The target is an AprI/Inh family metalloprotease inhibitor from Microvirga, possibly a single domain of that protein.

Target sequence: MISKDDPGPPAPSAGPAHESPPGVFTAPKRASSFAGSWRATDSKGVSCTIHLSSVSSLDLYKASISKCASESLRNVNTWSFSPDRIVLFSRGSEIAQLSGTEASLRGTLGTSGLALTMTR

Starting binder sequence: SKKKELMKIIEEFKEKMKEFLKKWLKENKDKLSKEEMKEIKDDFEFFFDVQLYYAKKSGAVEKMIESLKKFRKENPIMPPELVKEFLKKLEKVR

Folding the sequences together gives this model.
Amino acid sequence: MISKDDPGPPAPSAGPAHESPPGVFTAPKRASSFAGSWRATDSKGVSCTIHLSSVSSLDLYKASISKCASESLRNVNTWSFSPDRIVLFSRGSEIAQLSGTEASLRGTLGTSGLALTMTR
Amino acid sequence: SKKKELMKIIEEFKEKMKEFLKKWLKENKDKLSKEEMKEIKDDFEFFFDVQLYYAKKSGAVEKMIESLKKFRKENPIMPPELVKEFLKKLEKVR
Repeated sequence: MISKDDPGPPAPSAGPAHESPPGVFTAPKRASSFAGSWRATDSKGVSCTIHLSSVSSLDLYKASISKCASESLRNVNTWSFSPDRIVLFSRGSEIAQLSGTEASLRGTLGTSGLALTMTR
Repeated sequence: SKKKELMKIIEEFKEKMKEFLKKWLKENKDKLSKEEMKEIKDDFEFFFDVQLYYAKKSGAVEKMIESLKKFRKENPIMPPELVKEFLKKLEKVR
């Protein structure tokens, strides 16, 4: 595995064409890479803990919510993974789409478009 | 629409299955812990969430049937008559 030599300076997003860079060889991202506990913050600054489980049926995974005052997020109970995107659901209905890294996800709530972040 | 029809079929199946499961759990409560009963209920709820998820996807009926086949292997208590009715309705939408 080829890794970057020096993480000291903040890595720019590698310019606008980031998808096929020579010189970086990483394993493909998988749903399991995003599993675990996350702190989710909605547009009001209110936080929930979201647990993304690896328990699945085909490509839909279980999720659970705890310590949540957000009305936007409290009913999230499943999630899915696709290339570069996490989708949160309640009973098959999309609640949010997020993208980013295995430590920091940003995105929007449903059709309203309100901001949502997930960190850990 | 096909999506709306599939969702209606799923909700009808879910309601009948909830009725069956309520009766089955009552009849078997002395054989199961409270945690085991909750786990069974949660597994059925997840199954229906998966069905609703796939109803919105291309190839919906095939994915719904595949998910059902896997769930039936893990949950043999599912009444065959309810599954047959569900599959029959899915075939009409296919």

All structures and binding effects described here are computed predictions, not experimental measurements.

## Mutant 1: p.Lys70Arg

Lys70, in the binder's third helix, only grazes target Leu58. Following p.Lys70Arg, the binder is predicted to bind about as tightly as the starting design, which remains the running best. Arginine rests more fully against Leu58, but exchanging one long, positive side chain for another seems to matter little.

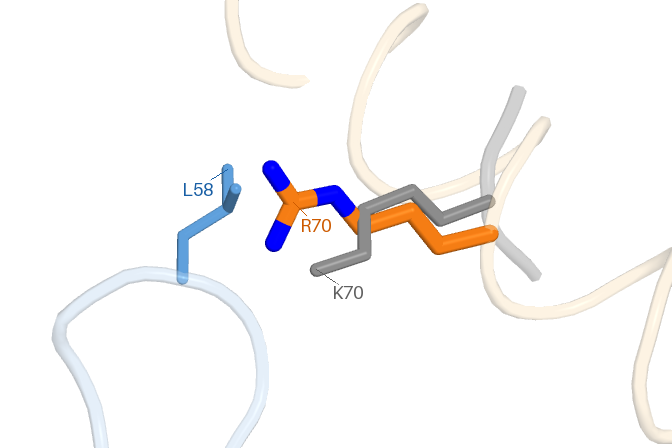
Close-up of p.Lys70Arg beside target Leu58, with the old side chain in gray, the new one in orange and the target in blue. In every panel, a dashed line is a polar contact in that particular model; some don't hold up in repeat predictions, and the text doesn't count them.

## Mutant 2: p.Ser67Ala

Ser67, also in the binder's third helix, hydrogen-bonds to target Ser57. The p.Ser67Ala variant's predicted binding far outperforms the running best, and the edit is carried forward.

Alanine only brushes target Ser57 and Leu58, and binder Tyr53 stops leaning on target Asp59, so the contacts do not explain the gain. Alanine favors helices more than serine does and has no hydroxyl to strip of water, which may outweigh the lost hydrogen bond.

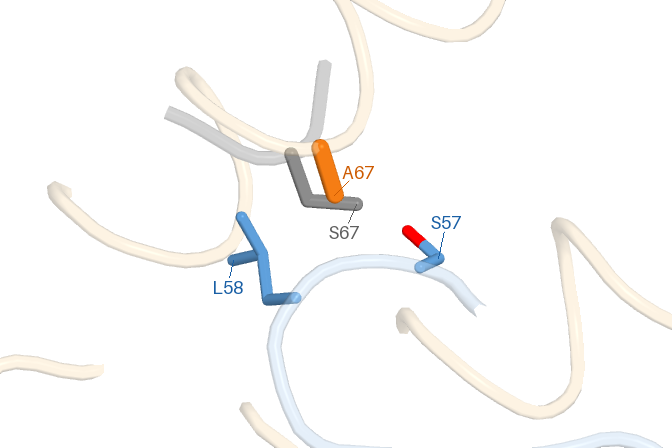
The p.Ser67Ala edit with target Ser57 and Leu58.

## Mutant 3: p.Phe46Asn

Phe46, in the binder's second helix, lies against target Ser56, Ser57, Leu60, Tyr61, Lys62 and Thr78. The predicted consequence of p.Phe46Asn is greatly weakened binding, so phenylalanine stays. The mutant cannot be placed reliably on the target. A small, polar amide probably cannot replace a ring that spans both loop and strand residues.

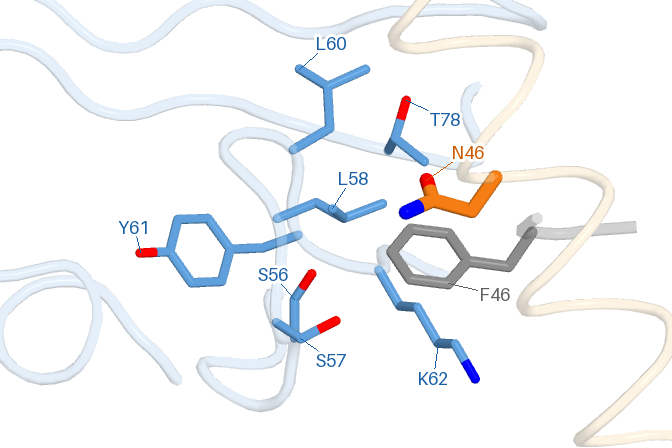
The p.Phe46Asn edit with target Ser56, Ser57, Leu58, Leu60, Tyr61, Lys62 and Thr78.

## Mutant 4: p.Lys63Val

Binder Lys63, in the third helix, makes glancing contact with target Leu58. Against the target, p.Lys63Val makes for a worse predicted binder, and it is dropped.

Valine does settle against Leu58. Binder Asp49 also gains contact with target Asn77, while binder Lys56 moves its hydrogen bond from the backbone of target Gly92 to that of Arg91. None of this clearly explains the loss, though valine's branch near the backbone may suit the helix poorly.

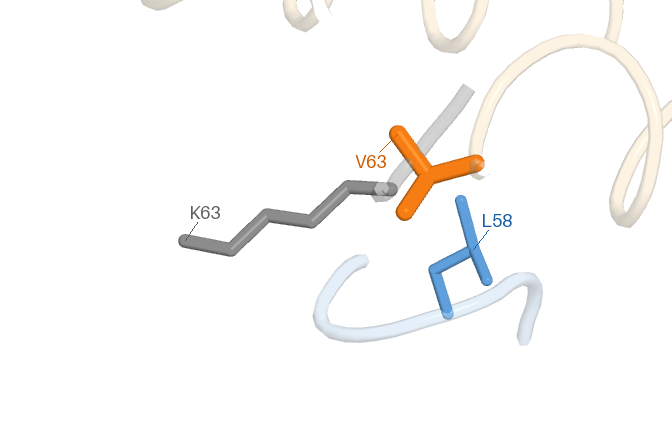
The p.Lys63Val edit beside target Leu58.

## Mutant 5: p.Glu11Phe

Glu11, in the binder's first helix, has no lasting contact with the target in this design. Following p.Glu11Phe, the binder is expected to bind about as tightly as the running best, which is retained. Binder Tyr53 gains a hydrogen bond to target Asp59, but the new ring finds no steady partner, presumably the reason it adds nothing.

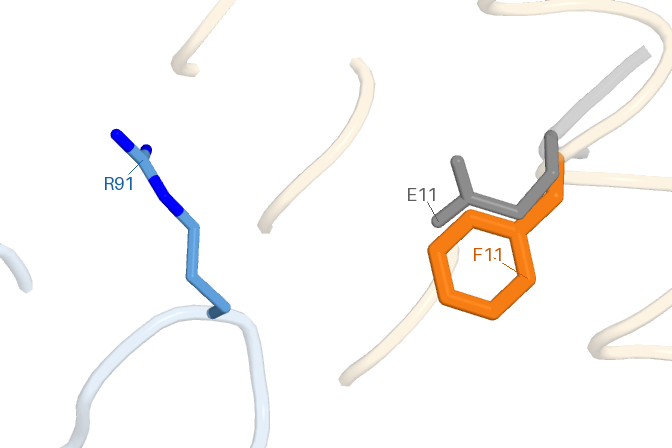
The p.Glu11Phe edit with target Arg91.

## Mutant 6: p.Leu52Phe

Leu52, in the binder's second helix, rests against Arg91 in a target loop. The p.Leu52Phe variant's modelled binding outperforms the running best, and the edit is kept.

Phenylalanine also rests against Arg91, and a flat aromatic face is plausibly a better partner for arginine's flat, positive tip. Nearby, binder Phe46 trades target Leu60 for Val55, binder Asp49 lies against target Asn77, and binder Tyr53 reaches target Gly92. The gain comes despite losing a salt bridge between binder Asp43 and target Lys62, and a hydrogen bond from binder Lys56 to the backbone of target Gly92.

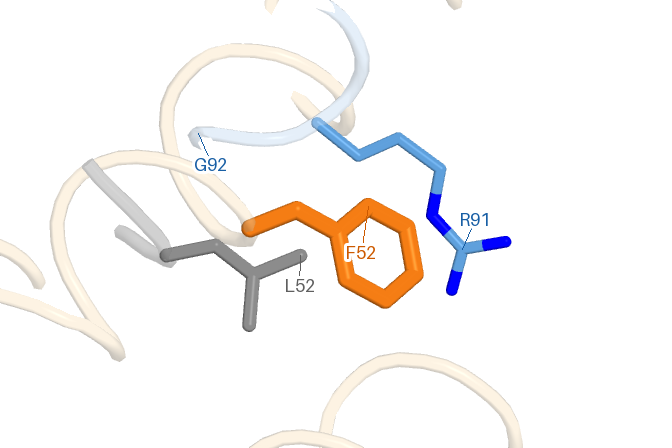
The p.Leu52Phe edit with target Arg91 and Gly92.

## Mutant 7: p.Phe46Ile

Binder Phe46 now covers target Val55, Ser56, Ser57, Tyr61, Lys62 and Thr78. The computed consequence of p.Phe46Ile is much weaker binding, and the running best stands.

Isoleucine reaches only Lys62 and Thr78. Binder Val50 also parts from target Ser57, and binder Phe52 from target Arg91. Being hydrophobic is apparently not enough here, as the site seems to need the breadth of a ring.

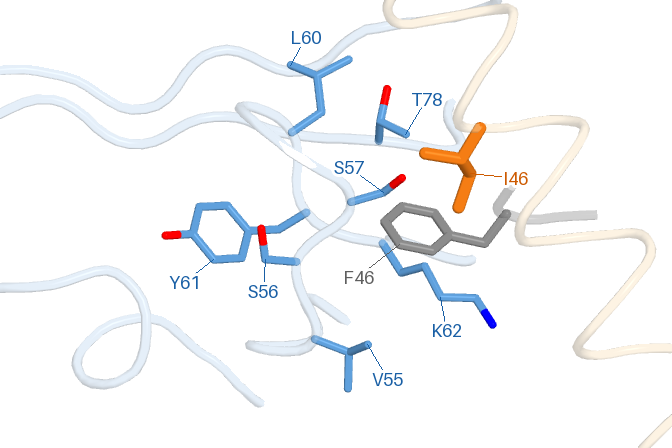
The p.Phe46Ile edit with target Val55, Ser56, Ser57, Leu60, Tyr61, Lys62 and Thr78.

## Mutant 8: p.Arg94Gln

Arg94, the binder's C-terminal residue, sits in a loop without steady target contact. Against the target, p.Arg94Gln makes for an essentially unchanged binder in the prediction, and it is not adopted. Glutamine also stays clear of the target, so the charge here probably matters little.

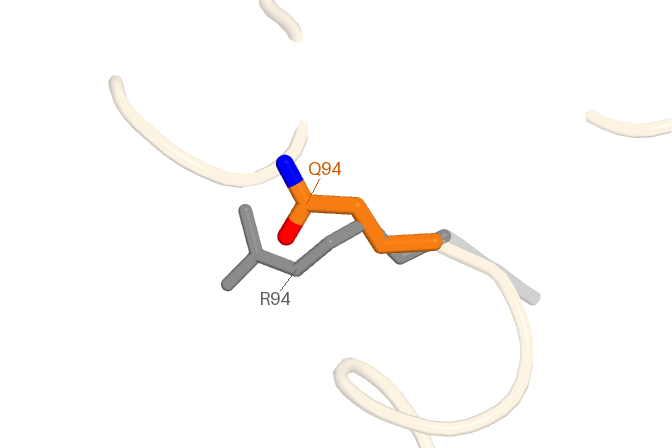
The p.Arg94Gln edit, with no target residue near enough to draw.

## Mutant 9: p.Phe52Ile

Binder Phe52 lies against target Arg91. Following p.Phe52Ile, the binder is predicted to bind far less tightly, so phenylalanine remains.

Isoleucine merely skims target Arg91 and Gly92. The bridge from binder Asp43 to target Lys62 returns, and binder Phe46 shifts from target Val55 back to Leu60. A compact, branched side chain likely gives the arginine too little surface to lie on.

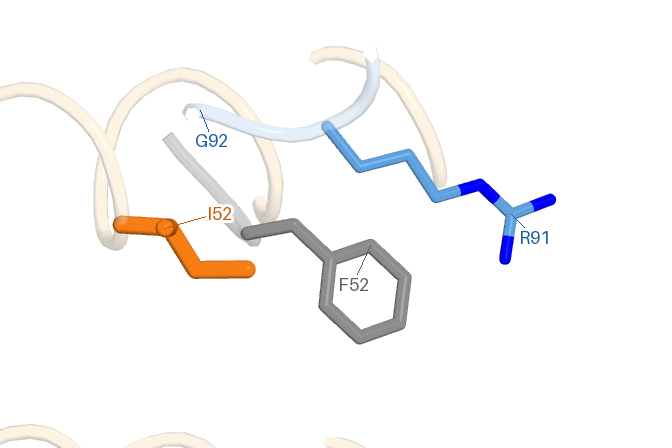
The p.Phe52Ile edit with target Arg91 and Gly92.

## Mutant 10: p.Lys14Glu

Lys14, in the binder's first helix, has no steady target contact in the running best, though in the starting design its positive charge lies near target Arg91. The p.Lys14Glu variant's predicted binding outperforms the running best, and the edit is carried forward.

Glu14 forms a salt bridge with Arg91. Binder Asp49 now touches and bridges the same arginine, while binder Glu11 gives up a bridge it makes there in the preceding design. Binder Lys63 settles against target Leu58. Turning possible repulsion into attraction is the likely source of the gain.

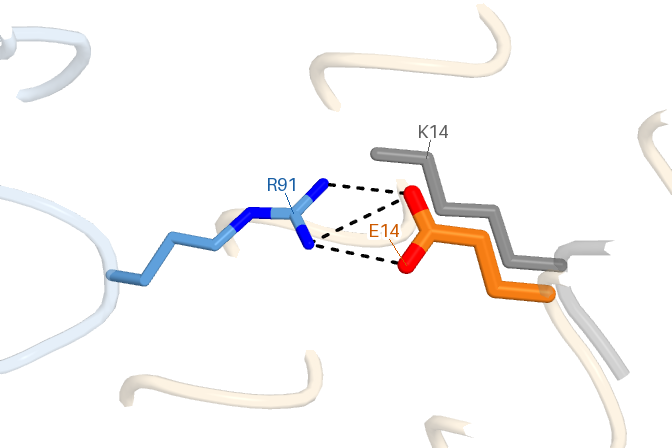
The p.Lys14Glu edit beside target Arg91.

## Mutant 11: p.Lys70Pro

Binder Lys70 now donates a hydrogen bond to the backbone of target Ser56. The expected consequence of p.Lys70Pro is weakened binding, and the edit is set aside.

Proline makes no lasting target contact, and the binder shifts position. Binder Phe46 leaves target Val55, and binder Asp49 exchanges its salt bridge with target Arg91 for other contacts, including a hydrogen bond to target Thr78. Unlike lysine or arginine, proline cannot donate a hydrogen bond, and it may also distort the third helix.

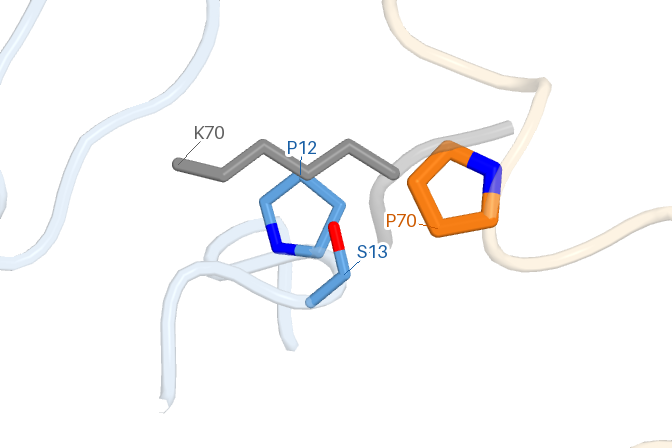
The p.Lys70Pro edit with target Pro12 and Ser13, showing the old binder laid onto the new pose.

## Mutant 12: p.Glu14Gly

Binder Glu14 holds a salt bridge with target Arg91. Against the target, p.Glu14Gly makes for a far worse predicted binder, and glutamate is retained.

Glycine has no steady target contact, and binder Asp49 loses its bridge to Arg91 too. A new bridge between binder Glu39 and target Lys62 does not compensate. Glycine probably costs twice, removing the charge and loosening the first helix.

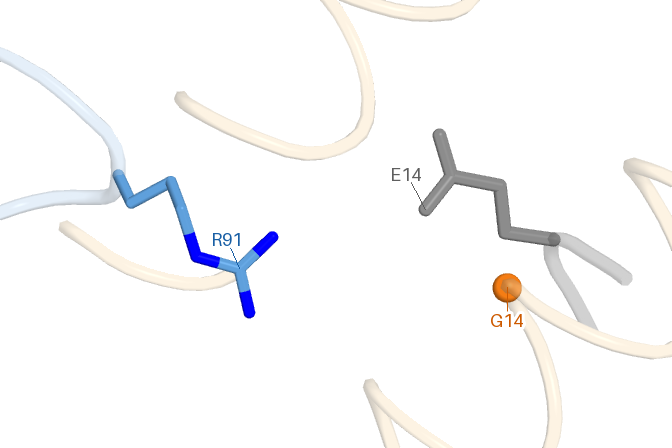
The p.Glu14Gly edit beside target Arg91.

## Mutant 13: p.Phe48Leu

Phe48, in the binder's second helix, lightly touches target Arg91. Following p.Phe48Leu, the binder is modelled to bind less tightly, so the edit is discarded. Leucine makes no steady target contact. So faint a lost contact is a thin explanation, and the ring may also support the binder's own fold.

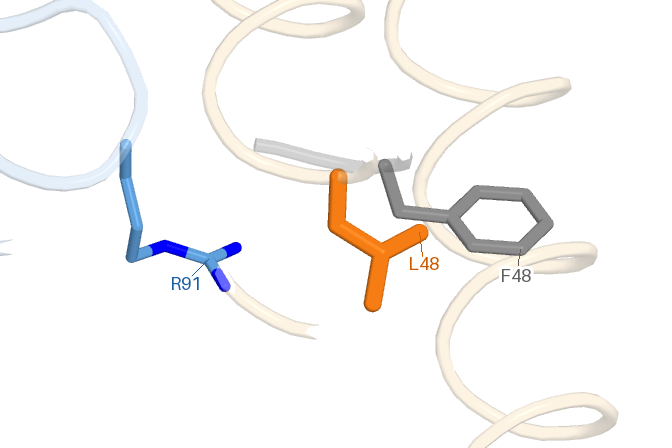
The p.Phe48Leu edit with target Arg91.

## Mutant 14: p.Glu14Gln

Binder Glu14 pairs its negative charge with target Arg91. The p.Glu14Gln variant's computed binding underperforms the running best, which stays in place.

Glutamine only grazes Arg91, and binder Asp49 no longer lies against that arginine. Because glutamine is nearly glutamate's shape but neutral, the comparison suggests that the charge itself matters. The loss is milder than with glycine, perhaps because glutamine still suits a helix.

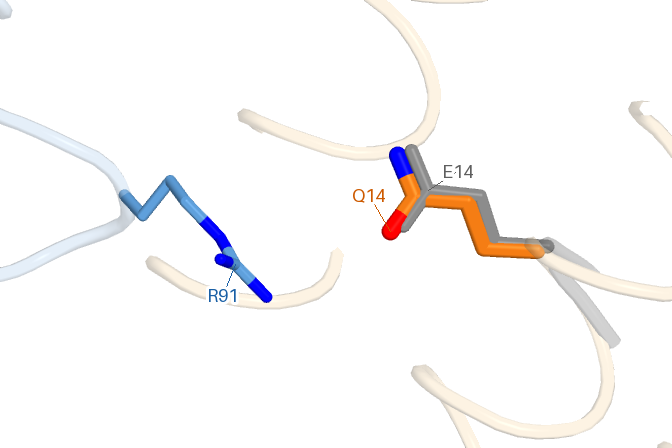
The p.Glu14Gln edit beside target Arg91.

## Mutant 15: p.Tyr53Lys

Tyr53, in the binder's second helix, nestles against target Leu60, Phe89 and Gly92. The predicted consequence of p.Tyr53Lys is severely weakened binding, so tyrosine stays. No dependable bound arrangement emerges for this mutant. Lysine likely fails to cover this mostly nonpolar patch, and it brings a positive charge toward target Arg91.

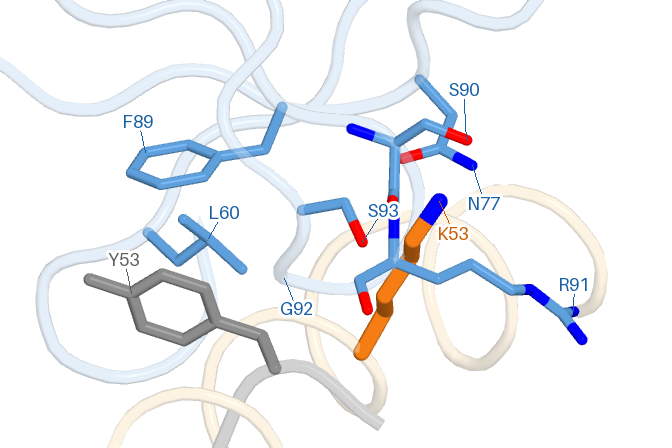
The p.Tyr53Lys variant laid onto the earlier design's pose, with target Leu60, Asn77, Phe89, Ser90, Arg91, Gly92 and Ser93.

## Mutant 16: p.Phe52Glu

The ring of binder Phe52 sits against target Arg91. Against the target, p.Phe52Glu makes for a much worse binder in the prediction, and it is not kept.

Glutamate both touches Arg91 and forms a salt bridge with it, while binder Lys63 loses contact with target Leu58. A salt bridge is therefore no guarantee of improvement. With binder Glu14 and Asp49 already paired to that arginine, another acid may crowd like charges together while sacrificing the aromatic surface.

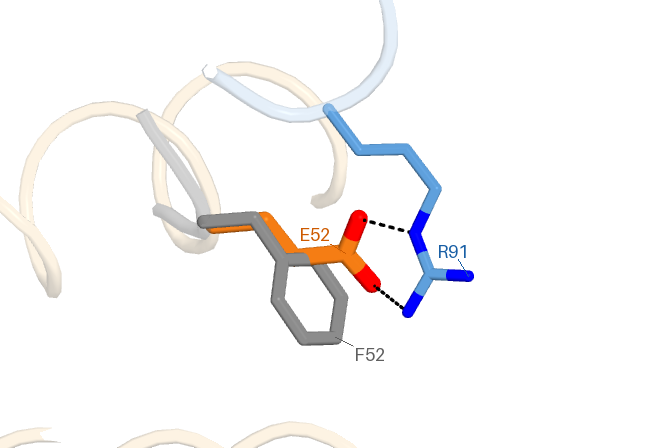
The p.Phe52Glu edit beside target Arg91.

## Mutant 17: p.Phe46Gln

Binder Phe46 spans target Val55, Ser56, Ser57, Tyr61, Lys62 and Thr78. Following p.Phe46Gln, the binder is expected to bind far less tightly, and the running best is unchanged.

Glutamine keeps only Lys62 and adds a hydrogen bond to the backbone of target Ala63. Binder Val50 leaves target Ser57, and binder Asp49 loses its salt bridge with target Arg91. As with asparagine and isoleucine, the missing ring is the probable cause.

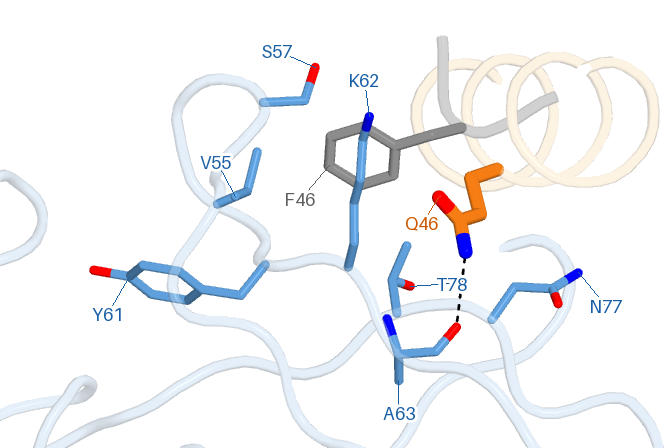
The p.Phe46Gln edit with target Val55, Ser57, Tyr61, Lys62, Ala63, Asn77 and Thr78.

## Mutant 18: p.Glu66Lys

Glu66, in the binder's third helix, leans on target Leu58. The p.Glu66Lys variant's predicted binding parallels the running best, so glutamate is left in place. Lysine leans on Leu58 too. The contact presumably uses the hydrocarbon stem that both side chains share, leaving the charge unimportant.

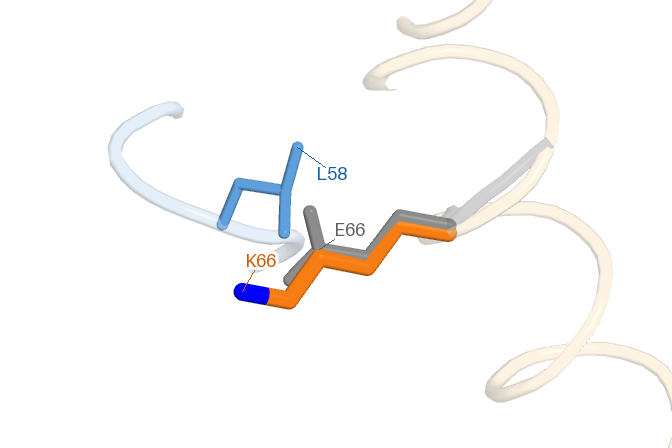
The p.Glu66Lys edit beside target Leu58.

## Mutant 19: p.Tyr53Leu

Binder Tyr53 fits against target Leu60, Phe89 and Gly92. The modelled consequence of p.Tyr53Leu is greatly weakened binding, and the edit is dropped.

Leucine touches the same residues and target Thr78 as well, but its surroundings change. Binder Asp49 loses its salt bridge with target Arg91, binder Lys56 loses its hydrogen bond to that residue's backbone, and binder Lys18 brings a like charge close to it. Given the lysine result too, tyrosine's ring may be needed to seat the helix beside this loop.

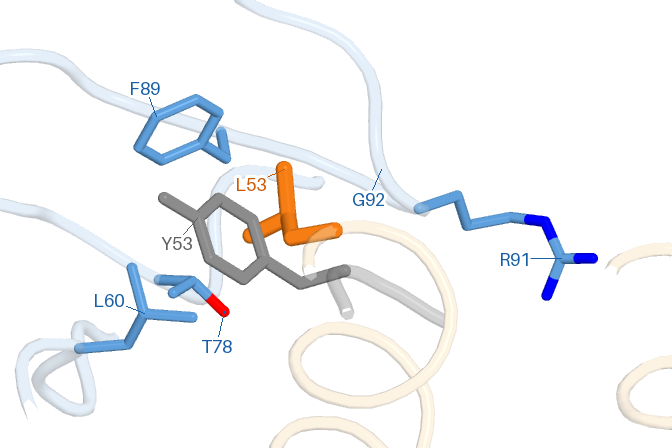
The p.Tyr53Leu edit with target Leu60, Thr78, Phe89, Arg91 and Gly92.

## The resulting design

The best design overall is mutant 10, which combines p.Ser67Ala, p.Leu52Phe and p.Lys14Glu. Its predicted binding is far better than the starting design's, and its interface is modelled with confidence.

Final binder sequence: SKKKELMKIIEEFEEKMKEFLKKWLKENKDKLSKEEMKEIKDDFEFFFDVQFYYAKKSGAVEKMIEALKKFRKENPIMPPELVKEFLKKLEKVR

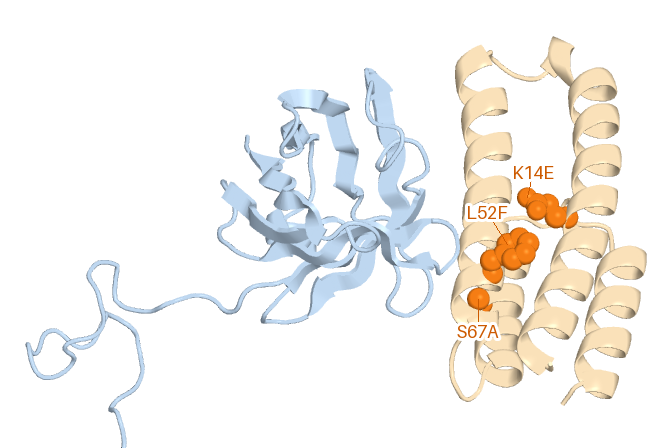
The final complex, with the target in pale blue, the binder in pale orange and the side chains that differ from the start as orange spheres.

## What this target wants

The predictions favor aromatic side chains along the binder's second helix. Phe46 covers the target's Val55 to Ser57 loop segment and strand residues Tyr61, Lys62 and Thr78, while Tyr53 meets target Leu60, Phe89 and Gly92. Every replacement tried at either position, polar or hydrophobic, is predicted to cost heavily.

Around target Arg91, the predictions favor a ring at binder position 52 and a negative charge at 14, alongside binder Asp49. Phenylalanine is also preferred to leucine at 48. Binder Val50, Tyr54 and Lys56 add nonpolar contacts and, for the latter pair, hydrogen bonds, but like Asp49 they are untested.

In the binder's third helix, alanine is strongly favored over serine at 67, while position 66 accepts either charge and 70 takes lysine or arginine. The predictions argue against glycine or lysine at 14, isoleucine or glutamate at 52, valine at 63 and proline at 70, and against any added contact that comes at the price of an interface ring.